# Substitutions in a minibinder against a HipA N-terminal subdomain 1 protein

The target is a HipA N-terminal subdomain 1 domain-containing protein from Bacillota.

Target sequence: MRIWAKAIKGGKIRKQFVYEKEGKVVYSQFFTYLSEICATLDVPTPVLLKTHIFNFAKFNHVNFLPRDFVESFPYDKLVLENIF

Starting binder: HSPRERRLRREARVLLLRLVRKYGVSSRRAAQEMLDWLQEQIPAIADVTDEFYEFYDSFAEFAEKNAGRMSEGEIADAFVDGLIDFIKAVL

Here is the predicted structure of the unmutated complex.
């Protein structure tokens, strides 16, 4: 399992990380993956909704926008891509 | 699938293919017209329009990434499956 995480501002990647773990994505653990990714990127962890999980599972892609963050998020979006 | 779900799937598929051909898959107008149609079918969708645009954006990224290896029809099928799952998740 590999997830490419990107913090985007002005259409440019400002921070990025490839999260790797053995095996397939276990969706009951998705918040744990997100939390570890955000800790590594040194950004707040966004609120995780069912629709975020569905978008990632169906389309291998999900956006988190500033309104998904309780704390201030100084980028335009956090993007997770499933790159297997 | 129920007869209602089959009708939604068929209509959504036809509409998506028309909108993608007319505007391109990543067009905000394509997303907006799809949302307008969906609100006519299910008025409660008006409460989750931001979530719909995020769903559509993730689909558009998927479609662009797979355009070289999936047919237009296969991409539309993926959209329809995703749309039904989206509806079930927000209702």
């Amino acid at each position: 399992m590999r997830i490419w995480a990107k913090a985007i501002k002005g259409g440019k990647i400002r921070k990025q990380f490839v999260y790797e773990k053995e095996g397939k994505v276990v969706y009951s653990q998705f918040f744990t993956y997100l939390s570890e990714i955000c800790a590594t990127l040194d950004v707040p962890t966004p609120v995780l909704l069912k629709t975020h999980i569905f978008n990632f599972a169906k389309f291998n892609h999900v956006n988190f926008l500033p309104r998904d963050f309780v704390e201030s998020f100084p980028y335009d979006k956090l993007v997770l891509e499933n790159i297997f | 699938h129920s007869p209602r779900e089959r009708r939604l799937r068929r209509e959504a598929r036809v509409l998506l293919l028309r909108l993608v051909r007319k505007y391109g898959v990543s067009s905000r107008r394509a997303a907006q017209e799809m949302l307008d149609w969906l609100q006519e079918q299910i008025p409660a969708i008006a409460d989750v329009t931001d979530e719909f645009y995020e769903f559509y954006d993730s689909f558009a990224e998927f479609a662009e990434k797979n355009a070289g290896r999936m047919s237009e029809g296969e991409i539309a099928d993926a959209f329809v499956d995703g749309l039904i799952d989206f509806i079930k998740a927000v209702l």

All structures and outcomes here are computed predictions, not laboratory measurements.

1. Binder phenylalanine 55, which rests against target Phe59 from helix 3, changes to glutamine. Our model estimates that this greatly diminishes binding, so the starting design remains the current lead. The variant cannot be placed reliably on the target; a polar amide is probably a poor partner for the target's aromatic ring.

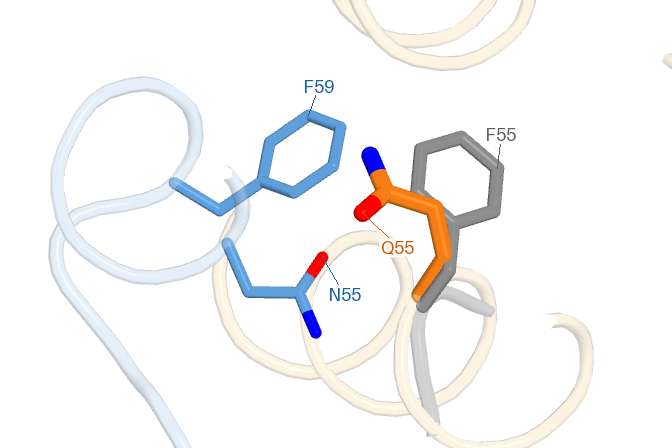
Phenylalanine 55 (gray) to glutamine (orange), overlaid on the earlier pose, with target Asn55 and Phe59 in blue. Each close-up shows one of several predicted models, with close polar atoms joined by dashes; the description keeps to bonds found in a majority of the models.

2. Binder aspartate 50 changes to serine and phenylalanine 62 to isoleucine. Both sit in helix 3, Asp50 forming a salt bridge with target Arg67 and Phe62 touching target Phe59. Checked in silico, the pair looks like a downgrade and is dropped. No dependable complex emerges, and either substitution could be responsible.

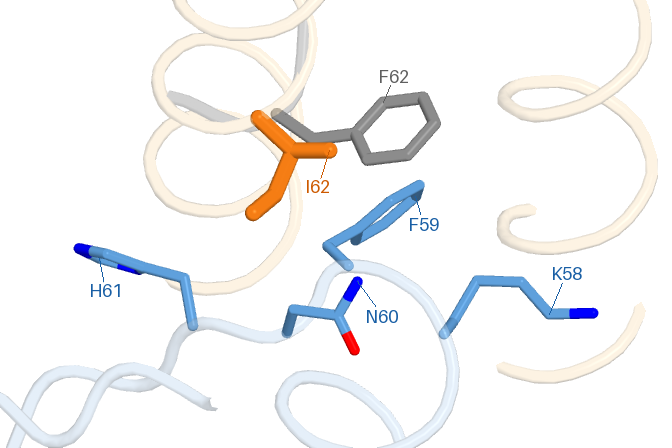
Phenylalanine 62 to isoleucine, overlaid on the earlier pose, near target Lys58, Phe59 and His61.

3. Binder alanine 78, in helix 4, grazes target Lys58 and Phe59 and changes to leucine. The predicted grip on the target loosens, and Ala78 stays. The binding geometry is uncertain, but there may be too little room for a larger side chain.

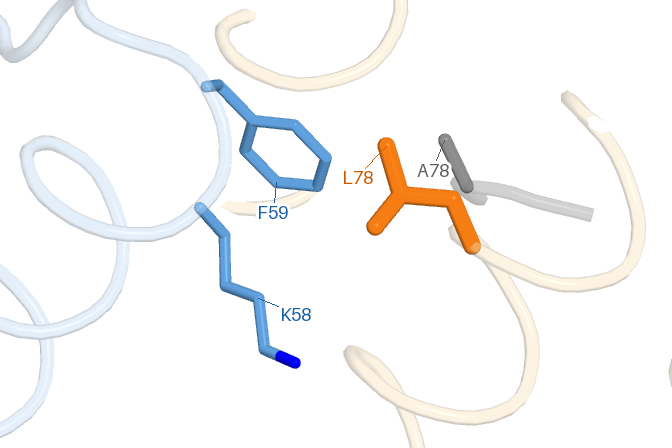
Alanine 78 to leucine, beside target Lys58 and Phe59.

4. In helix 3, binder aspartate 50 changes to histidine and glutamate 54 to aspartate. Asp50 pairs with target Arg67, while Glu54 lies against target Leu65. Our model estimates a large boost in binding, and this variant becomes the current lead. His50 touches Arg67 without the salt bridge, and Asp54 sits near the like charge of target Asp68. These contacts do not explain the gain.

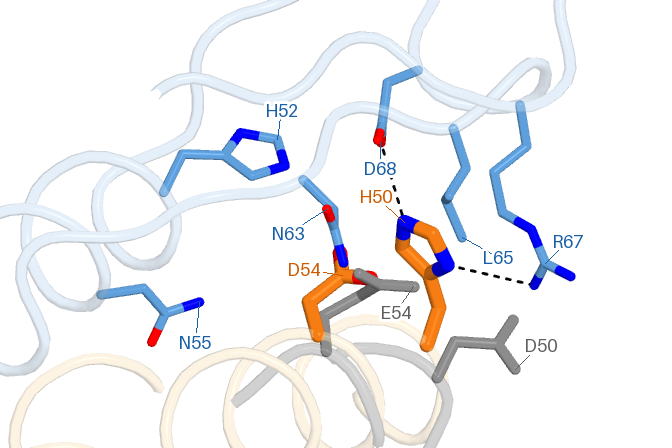
Aspartate 50 to histidine and glutamate 54 to aspartate, near target Leu65, Arg67 and Asp68.

5. Binder serine 58 changes to arginine. This helix 3 serine nestles among target Asn55, Phe59 and His61, hydrogen bonding to both the backbone and side chain of that histidine. In silico this looks like a severe downgrade, and Ser58 stays. No reliable pose results, probably because arginine is too long for so enclosed a site.

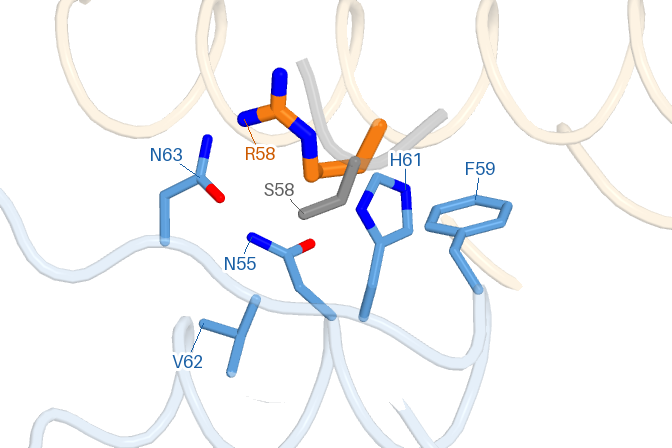
Serine 58 to arginine, among target Asn55, Phe59 and His61.

6. Binder serine 58, with the same bonds to target His61, now changes to aspartate. The modelled grip loosens sharply, leaving the current lead in place. Again the complex is uncertain. Aspartate is much shorter than arginine, which suggests that burying a charge or losing the hydroxyl also matters.

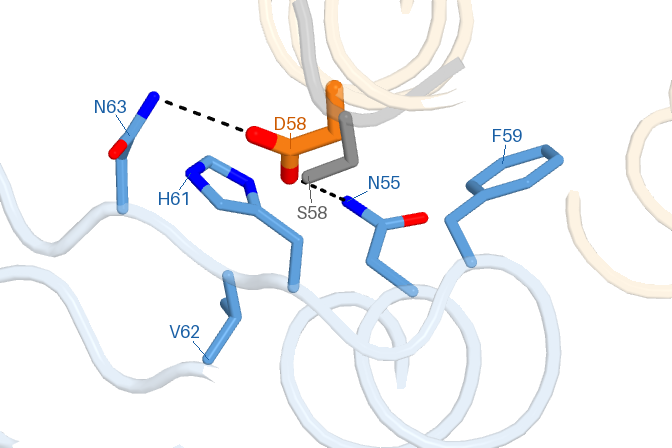
Serine 58 to aspartate, among target Asn55, Phe59 and His61.

7. In helix 3, binder aspartate 57 changes to glutamine and glutamate 61 to histidine. Asp57 only brushes target Asn63, and Glu61 leans on target His61. Our model estimates that the pair boosts binding, and both are carried forward. Gln57 remains peripheral, while binder His61 keeps the histidine contact and hydrogen bonds to target Glu81. Removing negative charge near Glu81 may help, though neither substitution is tested alone.

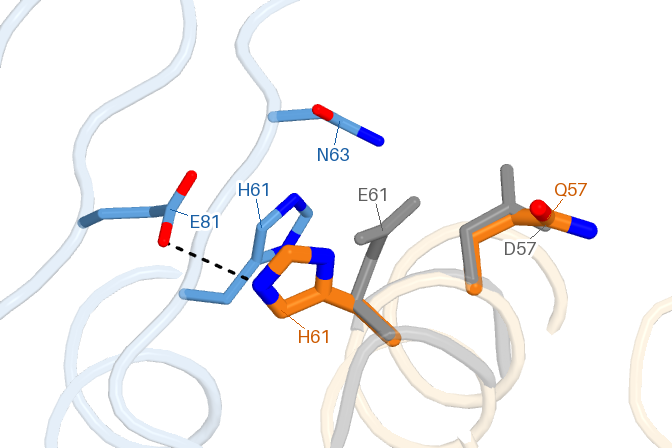
Aspartate 57 to glutamine and glutamate 61 to histidine, near target His61, Asn63 and Glu81.

8. Binder phenylalanine 55 changes to asparagine and glycine 82 to alanine. Phe55 meets target Phe59, and Gly82, in helix 4, skims target Lys58 and Phe59. Checked computationally, this looks like a major downgrade, and neither is kept. Binder Asn55 hydrogen bonds to target Asn55, and Ala82 touches target Phe59. The lost aromatic contact is a plausible cause, as in variant 1, but Ala82 may contribute.

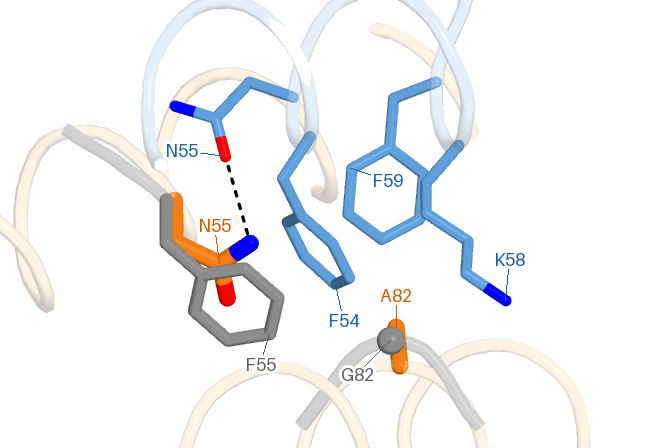
Phenylalanine 55 to asparagine and glycine 82 to alanine, near target Asn55, Lys58 and Phe59.

9. Binder histidine 50, lying against target Arg67, changes back to aspartate. The predicted grip neither tightens nor loosens appreciably, so His50 stays. Asp50 also touches Arg67, without a salt bridge. This suggests that the gain in variant 4 comes mainly from position 54.

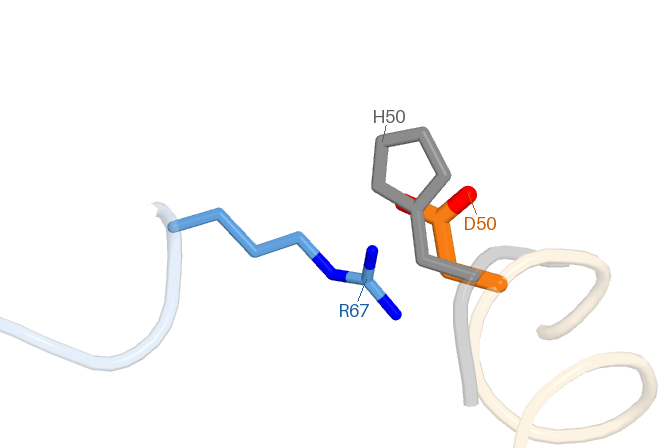
Histidine 50 to aspartate, beside target Arg67.

10. Binder histidine 50, still next to target Arg67, changes to arginine. Our model estimates that this diminishes binding, and it is set aside. Arg50 keeps the contact but brings two positive charges together, a likely repulsion that aspartate and a mostly neutral histidine avoid.

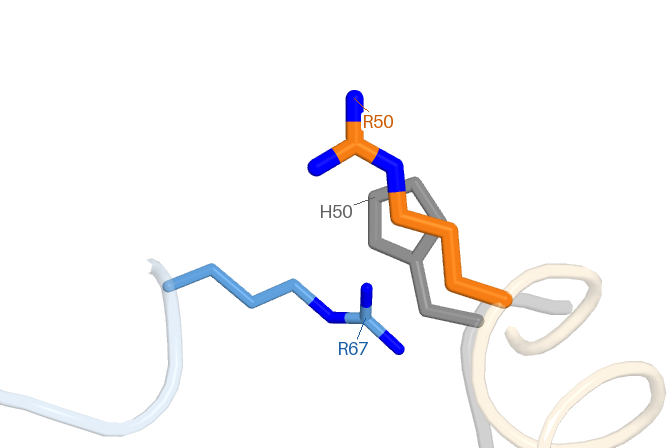
Histidine 50 to arginine, beside target Arg67.

11. Binder glycine 82, in marginal contact with target Lys58 and Phe59, changes to aspartate. In silico it looks like a steep downgrade, and Gly82 stays. The model finds no convincing placement. A carboxylate crowded against the target's aromatic ring may cost more than the nearby lysine can repay.

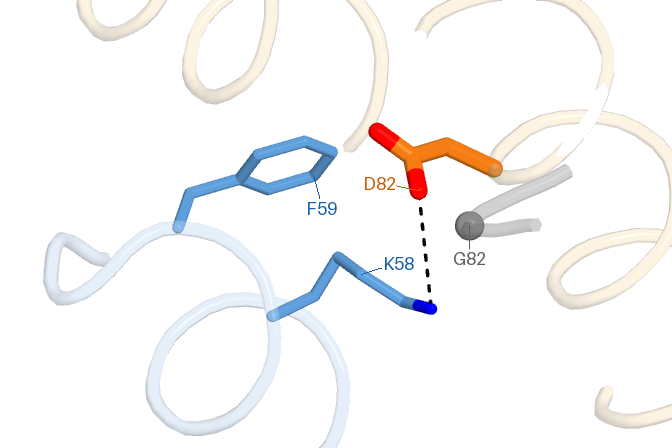
Glycine 82 to aspartate, beside target Lys58 and Phe59.

12. Binder histidine 61, which touches target His61 and hydrogen bonds to target Glu81, changes to alanine. The computed grip tightens, making this the current lead. Ala61 still meets the target histidine, so the bond to Glu81 appears dispensable. Alanine's small size and strong preference for helices may account for the benefit.

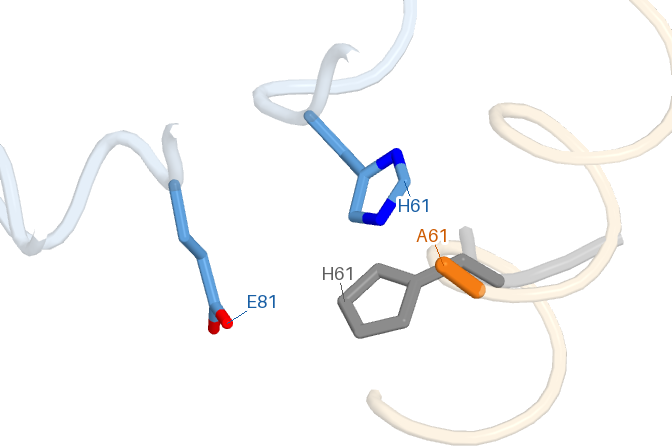
Binder histidine 61 to alanine, near target His61 and Glu81.

13. Binder aspartate 54 changes to proline and phenylalanine 62 to tyrosine. In the current lead, Asp54 forms a salt bridge with target Arg67 close to target Asp68, and Phe62 contacts target Phe59. Our model estimates much weaker binding, and both are discarded. Tyr62 keeps its ring contact, but Pro54 hardly reaches target Asn55 and Arg67. Binder His50 loses Arg67, while binder Gln57 gains a hydrogen bond to target Asn63. Proline removes the salt bridge and may distort helix 3, although tyrosine could share the blame.

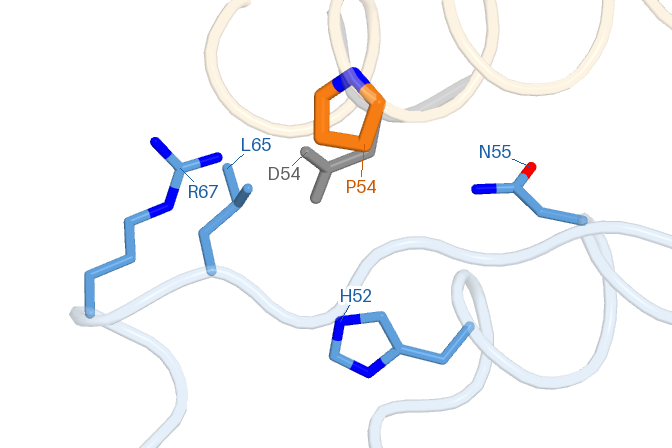
Aspartate 54 to proline, near target His52, Asn55, Leu65 and Arg67.

14. Binder aspartate 54 changes to glutamine and phenylalanine 59 to valine. Asp54 pairs with target Arg67, and binder Phe59, in helix 3, meets the target's own Phe59. Checked in silico, this looks like a downgrade and is not kept. Gln54 hydrogen bonds to target His52, Asp68 and the Asn63 backbone, and Val59 still touches target Phe59. Binder His50 gains contact with target Leu65 and hydrogen bonds to target Arg67 and Asp68. These additions apparently cannot offset losing the salt bridge, the aromatic ring or both.

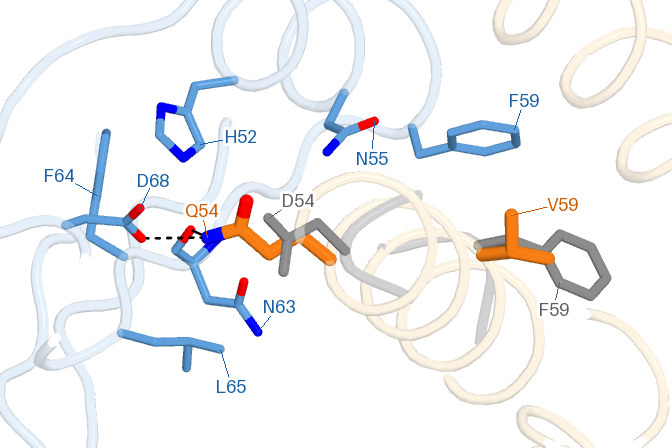
Aspartate 54 to glutamine and binder phenylalanine 59 to valine, near target His52, Phe59, Asn63 and Asp68.

15. Binder aspartate 54, the partner of target Arg67, changes to serine. The expected grip loosens, and Asp54 stays. Ser54 hydrogen bonds to the target Asn63 backbone, binder Gln57 also bonds to Asn63, and binder His50 reaches target Leu65 and Asp68. However, binder Glu51, Asp85 and Phe86 lose their respective contacts with target Thr51, Lys58 and Phe54. The Asp54 salt bridge may therefore help seat both helices.

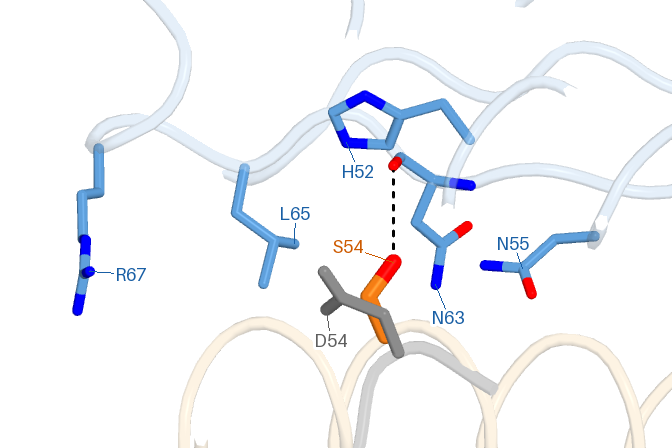
Aspartate 54 to serine, near target Asn63, Leu65 and Arg67.

16. Binder phenylalanine 59 changes to histidine and alanine 78 to serine. The first presses against target Phe59, which the second only grazes. Our model estimates a large loss of binding, and the current lead stands. There is no trustworthy pose to inspect, but both substitutions add polarity beside a ring that seems to prefer nonpolar neighbors.

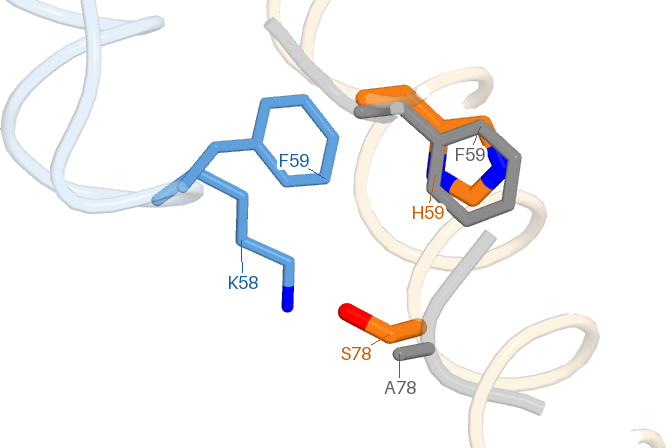
Binder phenylalanine 59 to histidine and alanine 78 to serine, near target Lys58 and Phe59.

17. Binder phenylalanine 55, now touching target Phe54 and Phe59, changes to methionine. In silico it looks like a wash, so Phe55 stays. Met55 retains only the contact with target Phe59. Set beside the glutamine and asparagine variants, this suggests that the position needs hydrophobic bulk more than an aromatic ring.

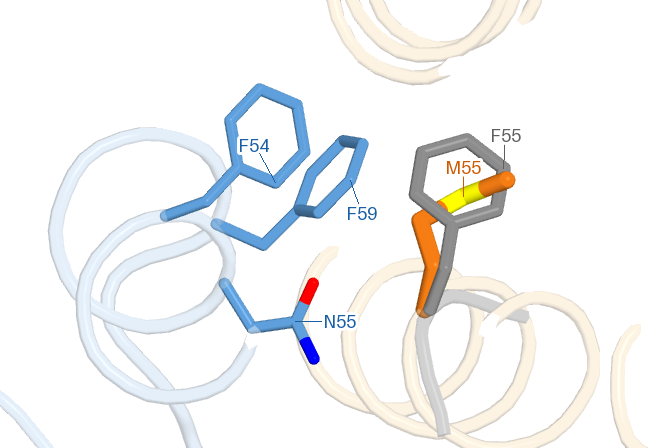
Phenylalanine 55 to methionine, near target Phe54, Asn55 and Phe59.

18. Binder alanine 89, a helix 4 residue with no consistent target contact, changes to leucine. The predicted grip tightens greatly, and the variant becomes the current lead. Leu89 lies against target Lys50, Thr51 and Phe54, and its backbone hydrogen bonds to Lys50. The longer side chain probably covers nonpolar surface that alanine cannot hold.

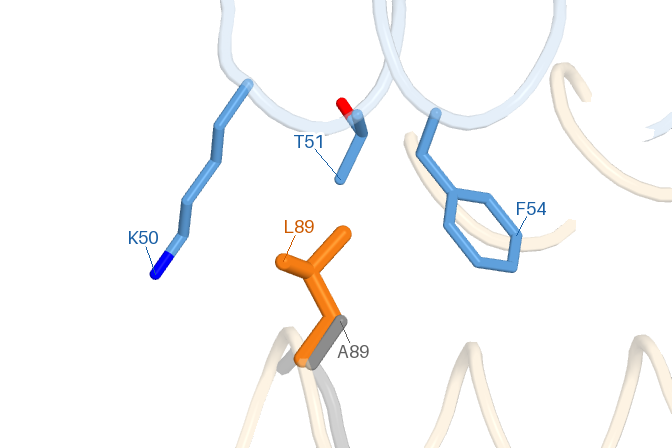
Alanine 89 to leucine, beside target Lys50, Thr51 and Phe54.

Variant 18 is the best design overall and is predicted to bind far better than the start. It carries aspartate 50 to histidine, glutamate 54 to aspartate, aspartate 57 to glutamine, glutamate 61 to alanine and alanine 89 to leucine.

Final binder: HSPRERRLRREARVLLLRLVRKYGVSSRRAAQEMLDWLQEQIPAIADVTHEFYDFYQSFAAFAEKNAGRMSEGEIADAFVDGLIDFIKLVL

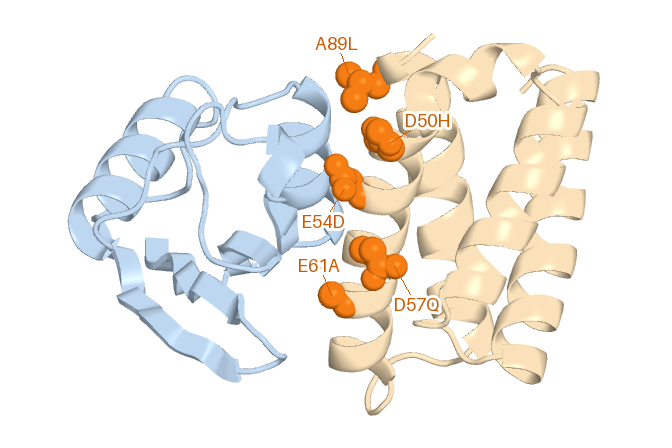
The final complex, with the target pale blue, the binder pale orange and side chains that differ from the start as orange spheres.

The predictions favor a hydrophobic cluster around target Phe59, built from binder Phe55, Phe59 and Phe62, with methionine tolerated at 55. Binder Phe86 and Leu89 extend this surface over target Phe54. Among polar contacts, they favor binder Ser58 bonded to target His61 and the short acidic Asp54 paired with target Arg67. Binder Asp85 also pairs with target Lys58, though it is never varied. Alanine suits binder position 61, and position 50 accepts histidine or aspartate.

On the binder, the predictions disfavor polar amides at 55, charged residues at 58, arginine at 50, serine at 54, leucine at 78 and aspartate at 82. Replacing binder Phe59 or Phe62, or putting proline or glutamine at 54, also fares poorly, though only in paired substitutions. Extra hydrogen bonds generally do not make up for lost hydrophobic packing or a lost salt bridge from binder Asp54.